Student: Which surface does the binder cover on this target, a transcriptional regulator from Austwickia? Here are the sequences.

Target: MEEFNKLIHSPIRLKILALLAGTNQTTHAHLQEVLGISPQHLSKQLKLLSDKGLIVTFKARKEGGSETVVFATPRGLSEFKKHRATLLHILNSLDKSPR

Starting nanobody: QVQLVESGGGVVQTGDSLMLSCTVSGHISSNSLLGWFRQTPRKQREFVAAIFYSDDSAIYGNSVKGRFTVSRDNAKNMVYLRMNSLKPEDTAVYFCAVLQNYAGRIITEESFDYWGQGTQVTVSS

Modelled complex:
Amino acid sequence: MEEFNKLIHSPIRLKILALLAGTNQTTHAHLQEVLGISPQHLSKQLKLLSDKGLIVTFKARKEGGSETVVFATPRGLSEFKKHRATLLHILNSLDKSPR
Amino acid sequence: QVQLVESGGGVVQTGDSLMLSCTVSGHISSNSLLGWFRQTPRKQREFVAAIFYSDDSAIYGNSVKGRFTVSRDNAKNMVYLRMNSLKPEDTAVYFCAVLQNYAGRIITEESFDYWGQGTQVTVSS
Repeated sequence: MEEFNKLIHSPIRLKILALLAGTNQTTHAHLQEVLGISPQHLSKQLKLLSDKGLIVTFKARKEGGSETVVFATPRGLSEFKKHRATLLHILNSLDKSPR
Repeated sequence: QVQLVESGGGVVQTGDSLMLSCTVSGHISSNSLLGWFRQTPRKQREFVAAIFYSDDSAIYGNSVKGRFTVSRDNAKNMVYLRMNSLKPEDTAVYFCAVLQNYAGRIITEESFDYWGQGTQVTVSS
């Protein structure tokens, strides 16, 4: 029985991990833009993922200041892929209803 | 305790390649990052690259992405930084560093628990 990952199954956290699975890395600023949420709200969501070891965040120095870069960890990608597989199984079971 | 020793630095020309090595001794947890930083006299220490101990996946700083590759040889307890297409701005002291247990942390240079003494790379124009 596939386990449903309640941490990942949130509108915001699912989108964060899906983006990282496709792009490898992103920035806090880019996530704010894509998700349309406040910086404080995003930081809380990233904290939840980071506390479970699903992402890491770096404060990277650059000319003119710093930026916060976000990466998925190996566990984060693995747990996301498992969650995606569980969702697909649920949807496929519903699609196979007899007529 | 973890001890780190860098080697492989030197003087090279613009466009050259160079490979740095870091010998890692001591216990490394599965949730560790093994990283490379660099420093010039007039700038703060800059993140270069890191590798996840658990599966050897890698992350890179923007200034080196596409030119540098971090890798690891687990049997030899070695971390490598292969630097291609070197530029004068890559001139720096390069440090190997380890962060034990990255979960729940905002990562800066201060987050890394262990540091080597560094190896000088000089890129001539």

Tutor: It covers a patch of strands with the neighboring helices and loops. On the target, Val56, Phe58, Phe71 and Pro74 offer hydrophobic surface, Thr57 and Lys59 offer backbone hydrogen bonds, and Arg61 and Glu67 supply charges. The nanobody meets them with all three CDR loops and some framework, numbered here sequentially rather than by an antibody scheme. Every structure and every change in binding we discuss comes from computation, with no laboratory measurement behind it.

Student: What does p.Ile107Gly do in CDR3?

Tutor: Predicted affinity increases. The isoleucine rests against the target's Val56 and Phe58, while its backbone pairs with Thr57 and Lys59. Glycine keeps only the Thr57 hydrogen bond, but elsewhere the binder's Phe47 gains the target's Phe71, and its Tyr102 gains Gly53. Removing the side chain may let the surrounding residues settle more closely. This variant becomes the baseline.

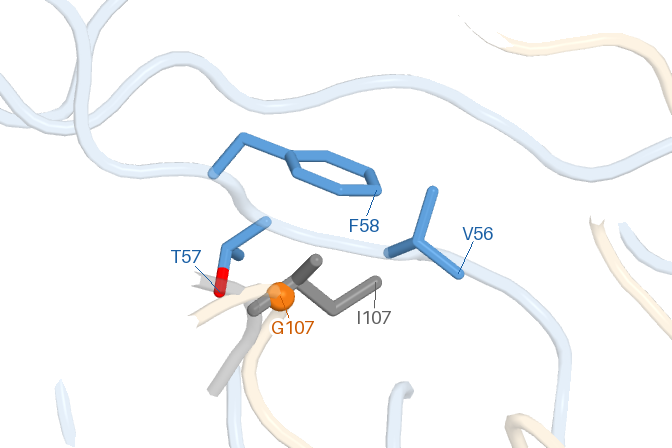
The p.Ile107Gly site beside target Val56, Thr57 and Phe58, with the old side chain in gray, the new residue in orange and the target's residues in blue. Each close-up shows one of several predicted models, with close polar atoms joined by dashes; some don't hold up in repeat predictions, and the text doesn't count them.

Student: And p.Arg105Lys, in the same loop?

Tutor: It is predicted to boost binding and is carried forward. Both side chains are positively charged and only graze the target's Ser50, so their own contacts do not explain the gain. The binder's Gly107 does recover its backbone hydrogen bond to the target's Lys59, which suggests a small adjustment of the loop.

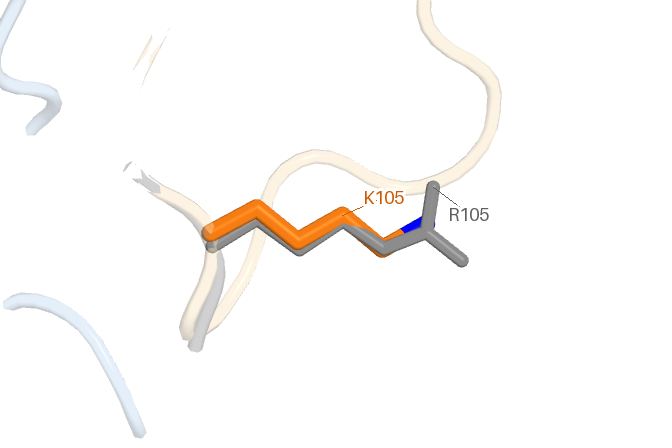
The p.Arg105Lys site, with no target residue near enough to be drawn.

Student: How does p.Phe112Val fare?

Tutor: Predicted affinity is essentially unchanged, so the baseline stays. This CDR3 phenylalanine lies against the target's Phe58, whereas the shorter valine makes no consistent contact. The binder's Leu33 and Phe47 also cover Phe58, which may make this ring dispensable.

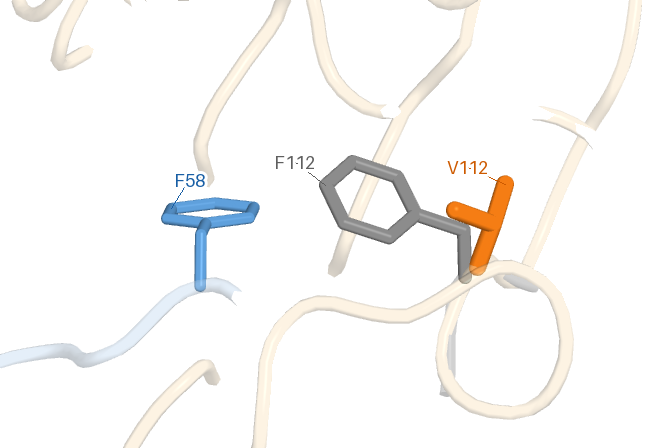
A close view of p.Phe112Val with target Phe58.

Student: What about p.Asp55Ser in CDR2?

Tutor: Predicted affinity decreases sharply. Serine sits against the target's Pro74 just as aspartate does, but contacts disappear elsewhere: the binder's Phe47 leaves Phe71, its Tyr102 leaves Gly53, and its Asn62 loses a hydrogen bond to Gln25. The aspartate may help position the binder as a whole, so its local contact understates its role.

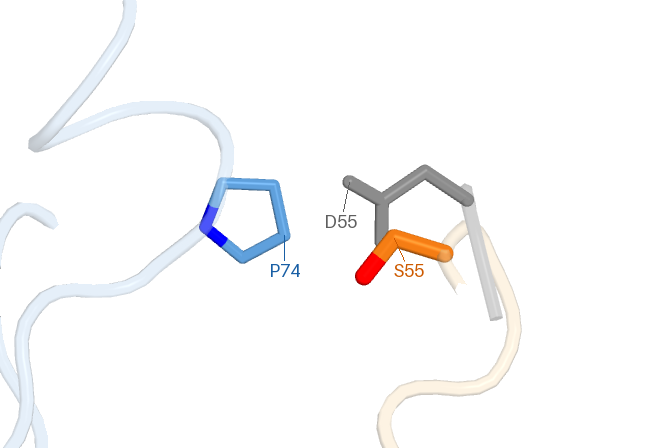
The p.Asp55Ser substitution next to target Pro74.

Student: What happens with p.Tyr102Trp in CDR3?

Tutor: That substitution is predicted to diminish binding greatly. Tyrosine fits against the target's Gly53, Val56 and Thr73, and tryptophan retains Gly53 and Thr73. The target's Lys59 also loses its backbone bond with the binder's Gly107 and its contact with Thr108. The larger ring, which lacks tyrosine's hydroxyl, probably fits poorly and disturbs the rest of the loop.

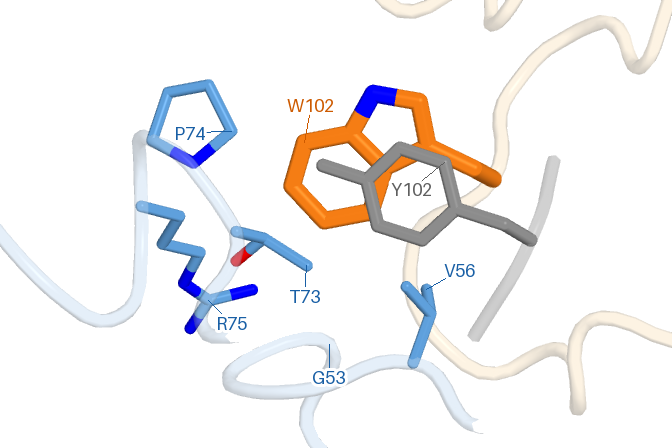
The p.Tyr102Trp substitution among target Gly53, Val56, Thr73, Pro74 and Arg75.

Student: Back at position 107, what does p.Gly107Phe give?

Tutor: A large decrease in predicted affinity. Phenylalanine keeps the backbone bonds to the target's Thr57 and Lys59 and adds packing against Val56, Thr57 and Phe58. However, the binder's Phe47 loses the target's Phe71, a contact also absent with isoleucine here. Bulk at this position may prop the surfaces apart, so extra local contact need not mean a better fit.

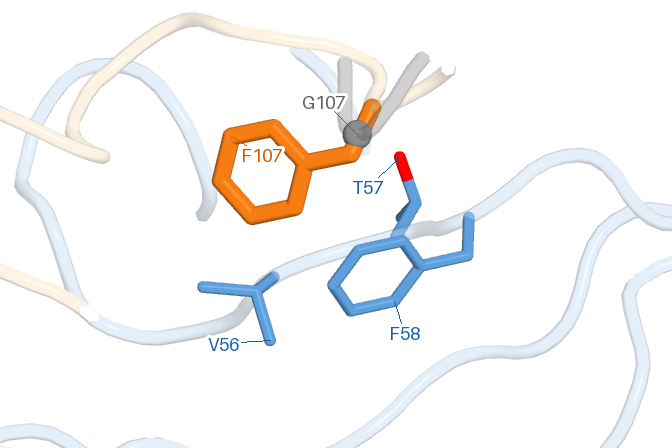
The p.Gly107Phe substitution alongside target Val56, Thr57 and Phe58.

Student: And p.Asp55Gly?

Tutor: Glycine here is predicted to diminish binding severely. It only brushes the target's Pro74, and the same contacts with Phe71, Gln25 and Gly53 vanish as with serine. The binder's Ile106 picks up the target's Lys59, evidently without making up the difference. Unlike position 107, this site gains nothing from shedding its side chain.

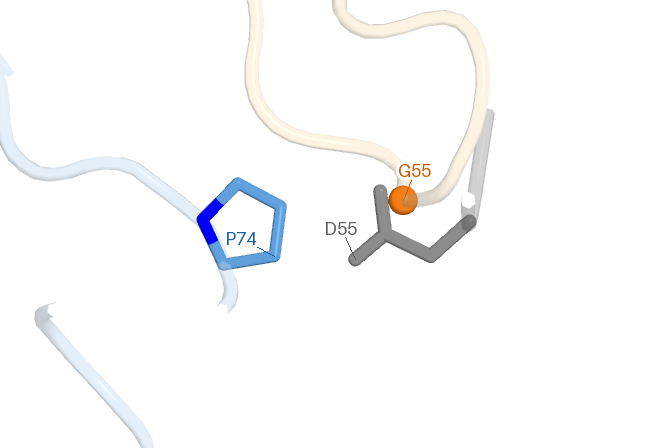
A close view of p.Asp55Gly with target Pro74.

Student: How does p.Gly107Ser compare with the baseline?

Tutor: Predicted affinity decreases, though less than with phenylalanine. Glycine's backbone bonds to the target's Thr57 and Lys59 give way to glancing contact. The binder's Thr108 also leaves Lys59, and Lys105 takes over a hydrogen bond to the target's Ser50 from Gly104. Since isoleucine, phenylalanine and serine all trail glycine, the loop probably needs either the empty space or glycine's backbone freedom.

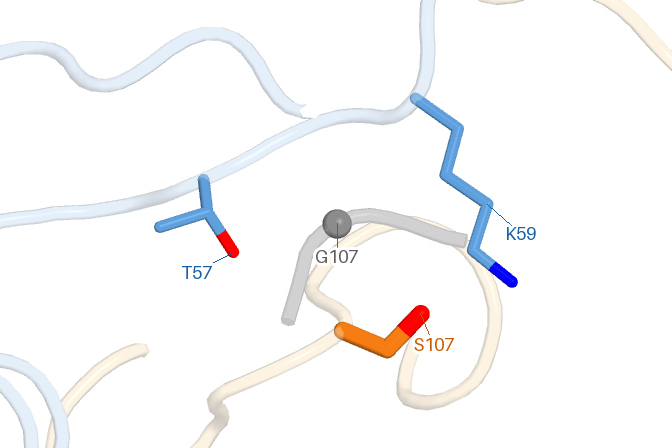
The p.Gly107Ser substitution near target Thr57 and Lys59, with the old binder overlaid on the new pose.

Student: What is the result for p.Asp55Ile?

Tutor: Predicted affinity again decreases steeply. Isoleucine still packs against the target's Pro74, and the binder's Phe52 gains Phe71. But its Phe47 loses Phe71, Asn62 loses Gln25, and Gly104 loses a hydrogen bond to Ser50. Small, polar and hydrophobic replacements all remove the carboxylate, so its charge or geometry may be what matters. The target's Arg75 is next to Pro74, but no salt bridge appears to confirm that idea.

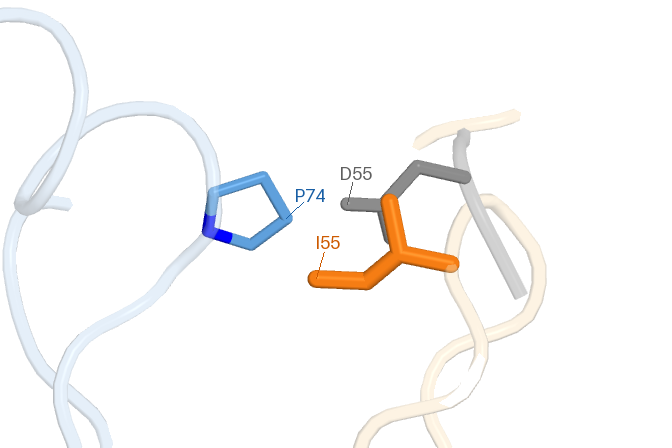
The p.Asp55Ile substitution beside target Pro74.

Student: What does p.Gly104Thr do in CDR3?

Tutor: It is predicted to boost binding, and it becomes the baseline. Glycine's backbone hydrogen-bonds to the target's Ser50, while threonine has no lasting contact of its own. The interface rearranges instead. In the binder's framework, Glu46 forms a salt bridge with the target's Arg61, and Phe47 pairs its backbone with Lys59, replacing the bond from Gly107.

There are apparent costs: the binder's Arg38 comes near the like-charged Arg61, its Ile59 leaves Phe58, and its Tyr102 leaves Val56. My inference is that threonine restricts the loop and favors a pose that makes better use of the framework.

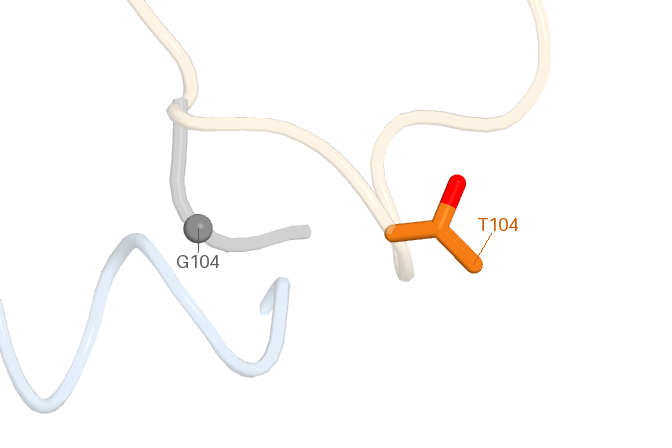
The p.Gly104Thr site with the old binder overlaid on the new pose and no target residue close enough to show.

Student: And p.Ser57Pro in the binder's CDR2?

Tutor: This one is predicted to diminish binding strongly. Serine lightly touches the target's Pro74, whereas the new proline lies against Asn24. The binder's Asp55 loses Pro74, Phe47 trades Phe71 for Ala60, and Asn62 loses Gln25. New contacts from its Phe52 to Phe71 and from Glu46 to the backbone of Arg61 do not compensate. Proline's rigid ring and missing amide hydrogen probably reshape CDR2.

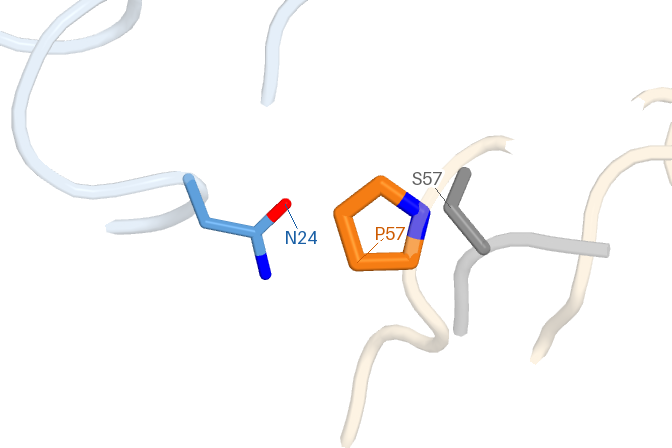
The p.Ser57Pro substitution near target Asn24, with the old binder superimposed on the new pose.

Student: What about the reversal, p.Lys105Arg?

Tutor: Predicted affinity holds about level, and lysine stays. Arginine skims the target's Asp51 and Gly53 as well as Ser50, without gripping any of them. Lysine's earlier advantage does not show with Thr104 next door, so the value of a substitution seems to depend on its surroundings.

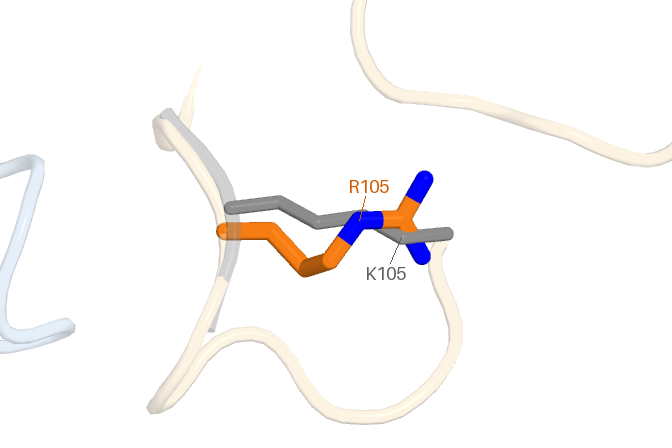
The p.Lys105Arg site, where no target residue is close enough to appear.

Student: How does p.Ile106Met turn out?

Tutor: It is predicted to leave binding much as it is, and is not kept. This CDR3 isoleucine makes only faint contact with the target's helical Lys47, Ser50 and Asp51. The more flexible methionine settles against Lys47, but packing on an exposed lysine at the rim probably adds little.

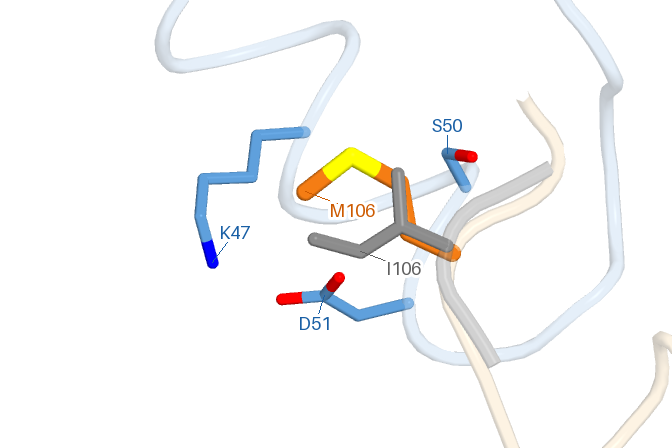
The p.Ile106Met substitution facing target Lys47, Ser50 and Asp51.

Student: What does p.Ile59Val do in the binder's CDR2?

Tutor: Predicted affinity decreases. Both residues pack against the target's Phe71, so the pattern of contacts offers no explanation. Valine is one carbon smaller and may simply cover that aromatic ring less snugly.

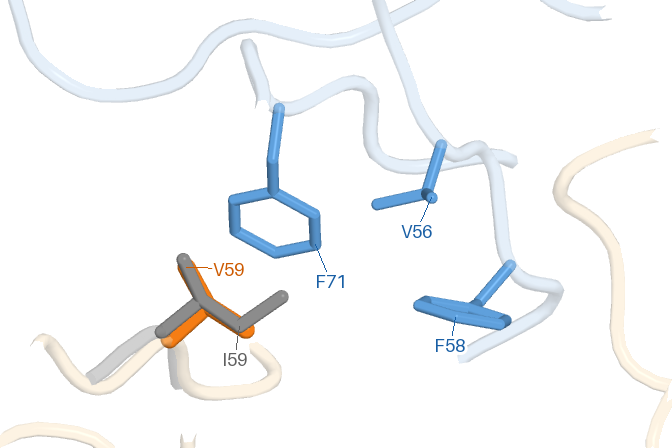
The p.Ile59Val substitution with target Val56, Phe58 and Phe71.

Student: And p.Ser57Thr?

Tutor: There is no appreciable change in predicted affinity, so serine remains. Threonine gives up serine's light touch on the target's Pro74 at no evident cost. Taken with the proline result, this suggests that backbone shape matters more here than contact.

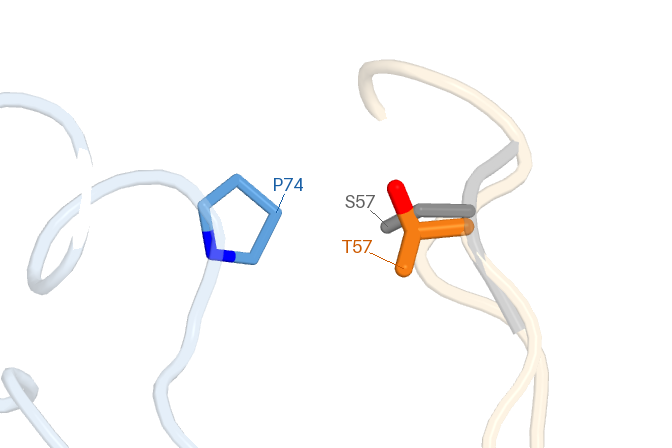
A close view of p.Ser57Thr with target Pro74.

Student: What happens with p.Tyr102Ser?

Tutor: Serine is predicted to diminish binding, though less than tryptophan does against its own baseline. In the current pose, tyrosine lies against the target's Gly53, Thr73 and Arg75. Serine scarcely reaches Gly53, and the binder's Ala103 loses Arg75 too. With both a larger and a smaller residue faring worse, tyrosine appears to be a good size for this site.

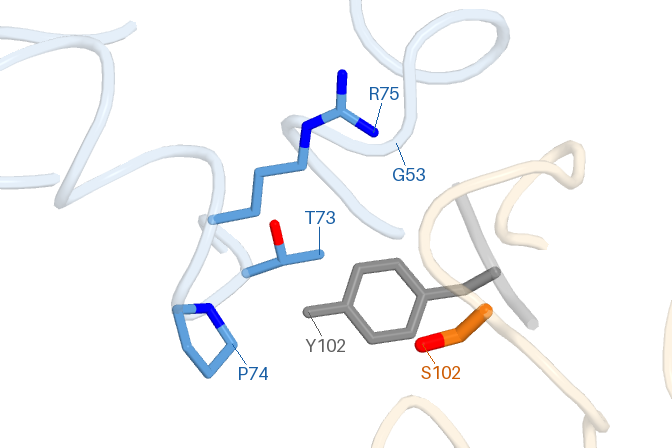
The p.Tyr102Ser substitution among target Gly53, Thr73, Pro74 and Arg75.

Student: Which design comes out best overall?

Tutor: The one combining p.Ile107Gly, p.Arg105Lys and p.Gly104Thr, all in CDR3. Its predicted affinity is far above that of the starting nanobody, and its interface is modelled with confidence.

Final nanobody: QVQLVESGGGVVQTGDSLMLSCTVSGHISSNSLLGWFRQTPRKQREFVAAIFYSDDSAIYGNSVKGRFTVSRDNAKNMVYLRMNSLKPEDTAVYFCAVLQNYATKIGTEESFDYWGQGTQVTVSS

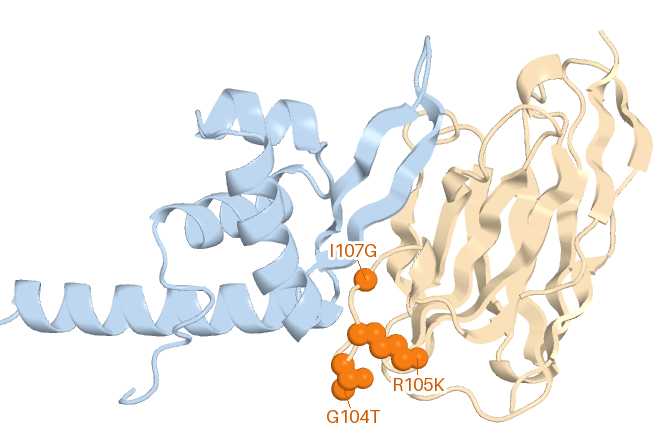
The whole final complex, with the target in pale blue, the binder in pale orange and the side chains that differ from the start as orange spheres.

Student: So what does this target want from a binder?

Tutor: The predictions favor hydrophobic cover over the target's Phe58 and Phe71, supplied by the binder's Leu33, Phe37, Phe47 and Ile59, with isoleucine preferred to valine at 59. They favor tyrosine at binder position 102, against Gly53, Thr73 and Arg75, and aspartate at 55, beside Pro74. In CDR3 they favor glycine at 107, pairing with the backbone of the target's Thr57, and threonine at 104. The favored pose also uses the framework, with Glu46 meeting the target's Arg61 and Asn62 bonding to Gln25 and Glu67, although no substitution tests those positions directly.

There is some latitude in the binder: lysine or arginine at 105 once Thr104 is present, isoleucine or methionine at 106, serine or threonine at 57, and, at least in the earlier pose, phenylalanine or valine at 112. The predictions argue against replacing Asp55, putting proline at 57, enlarging or shrinking Tyr102, or giving position 107 a side chain.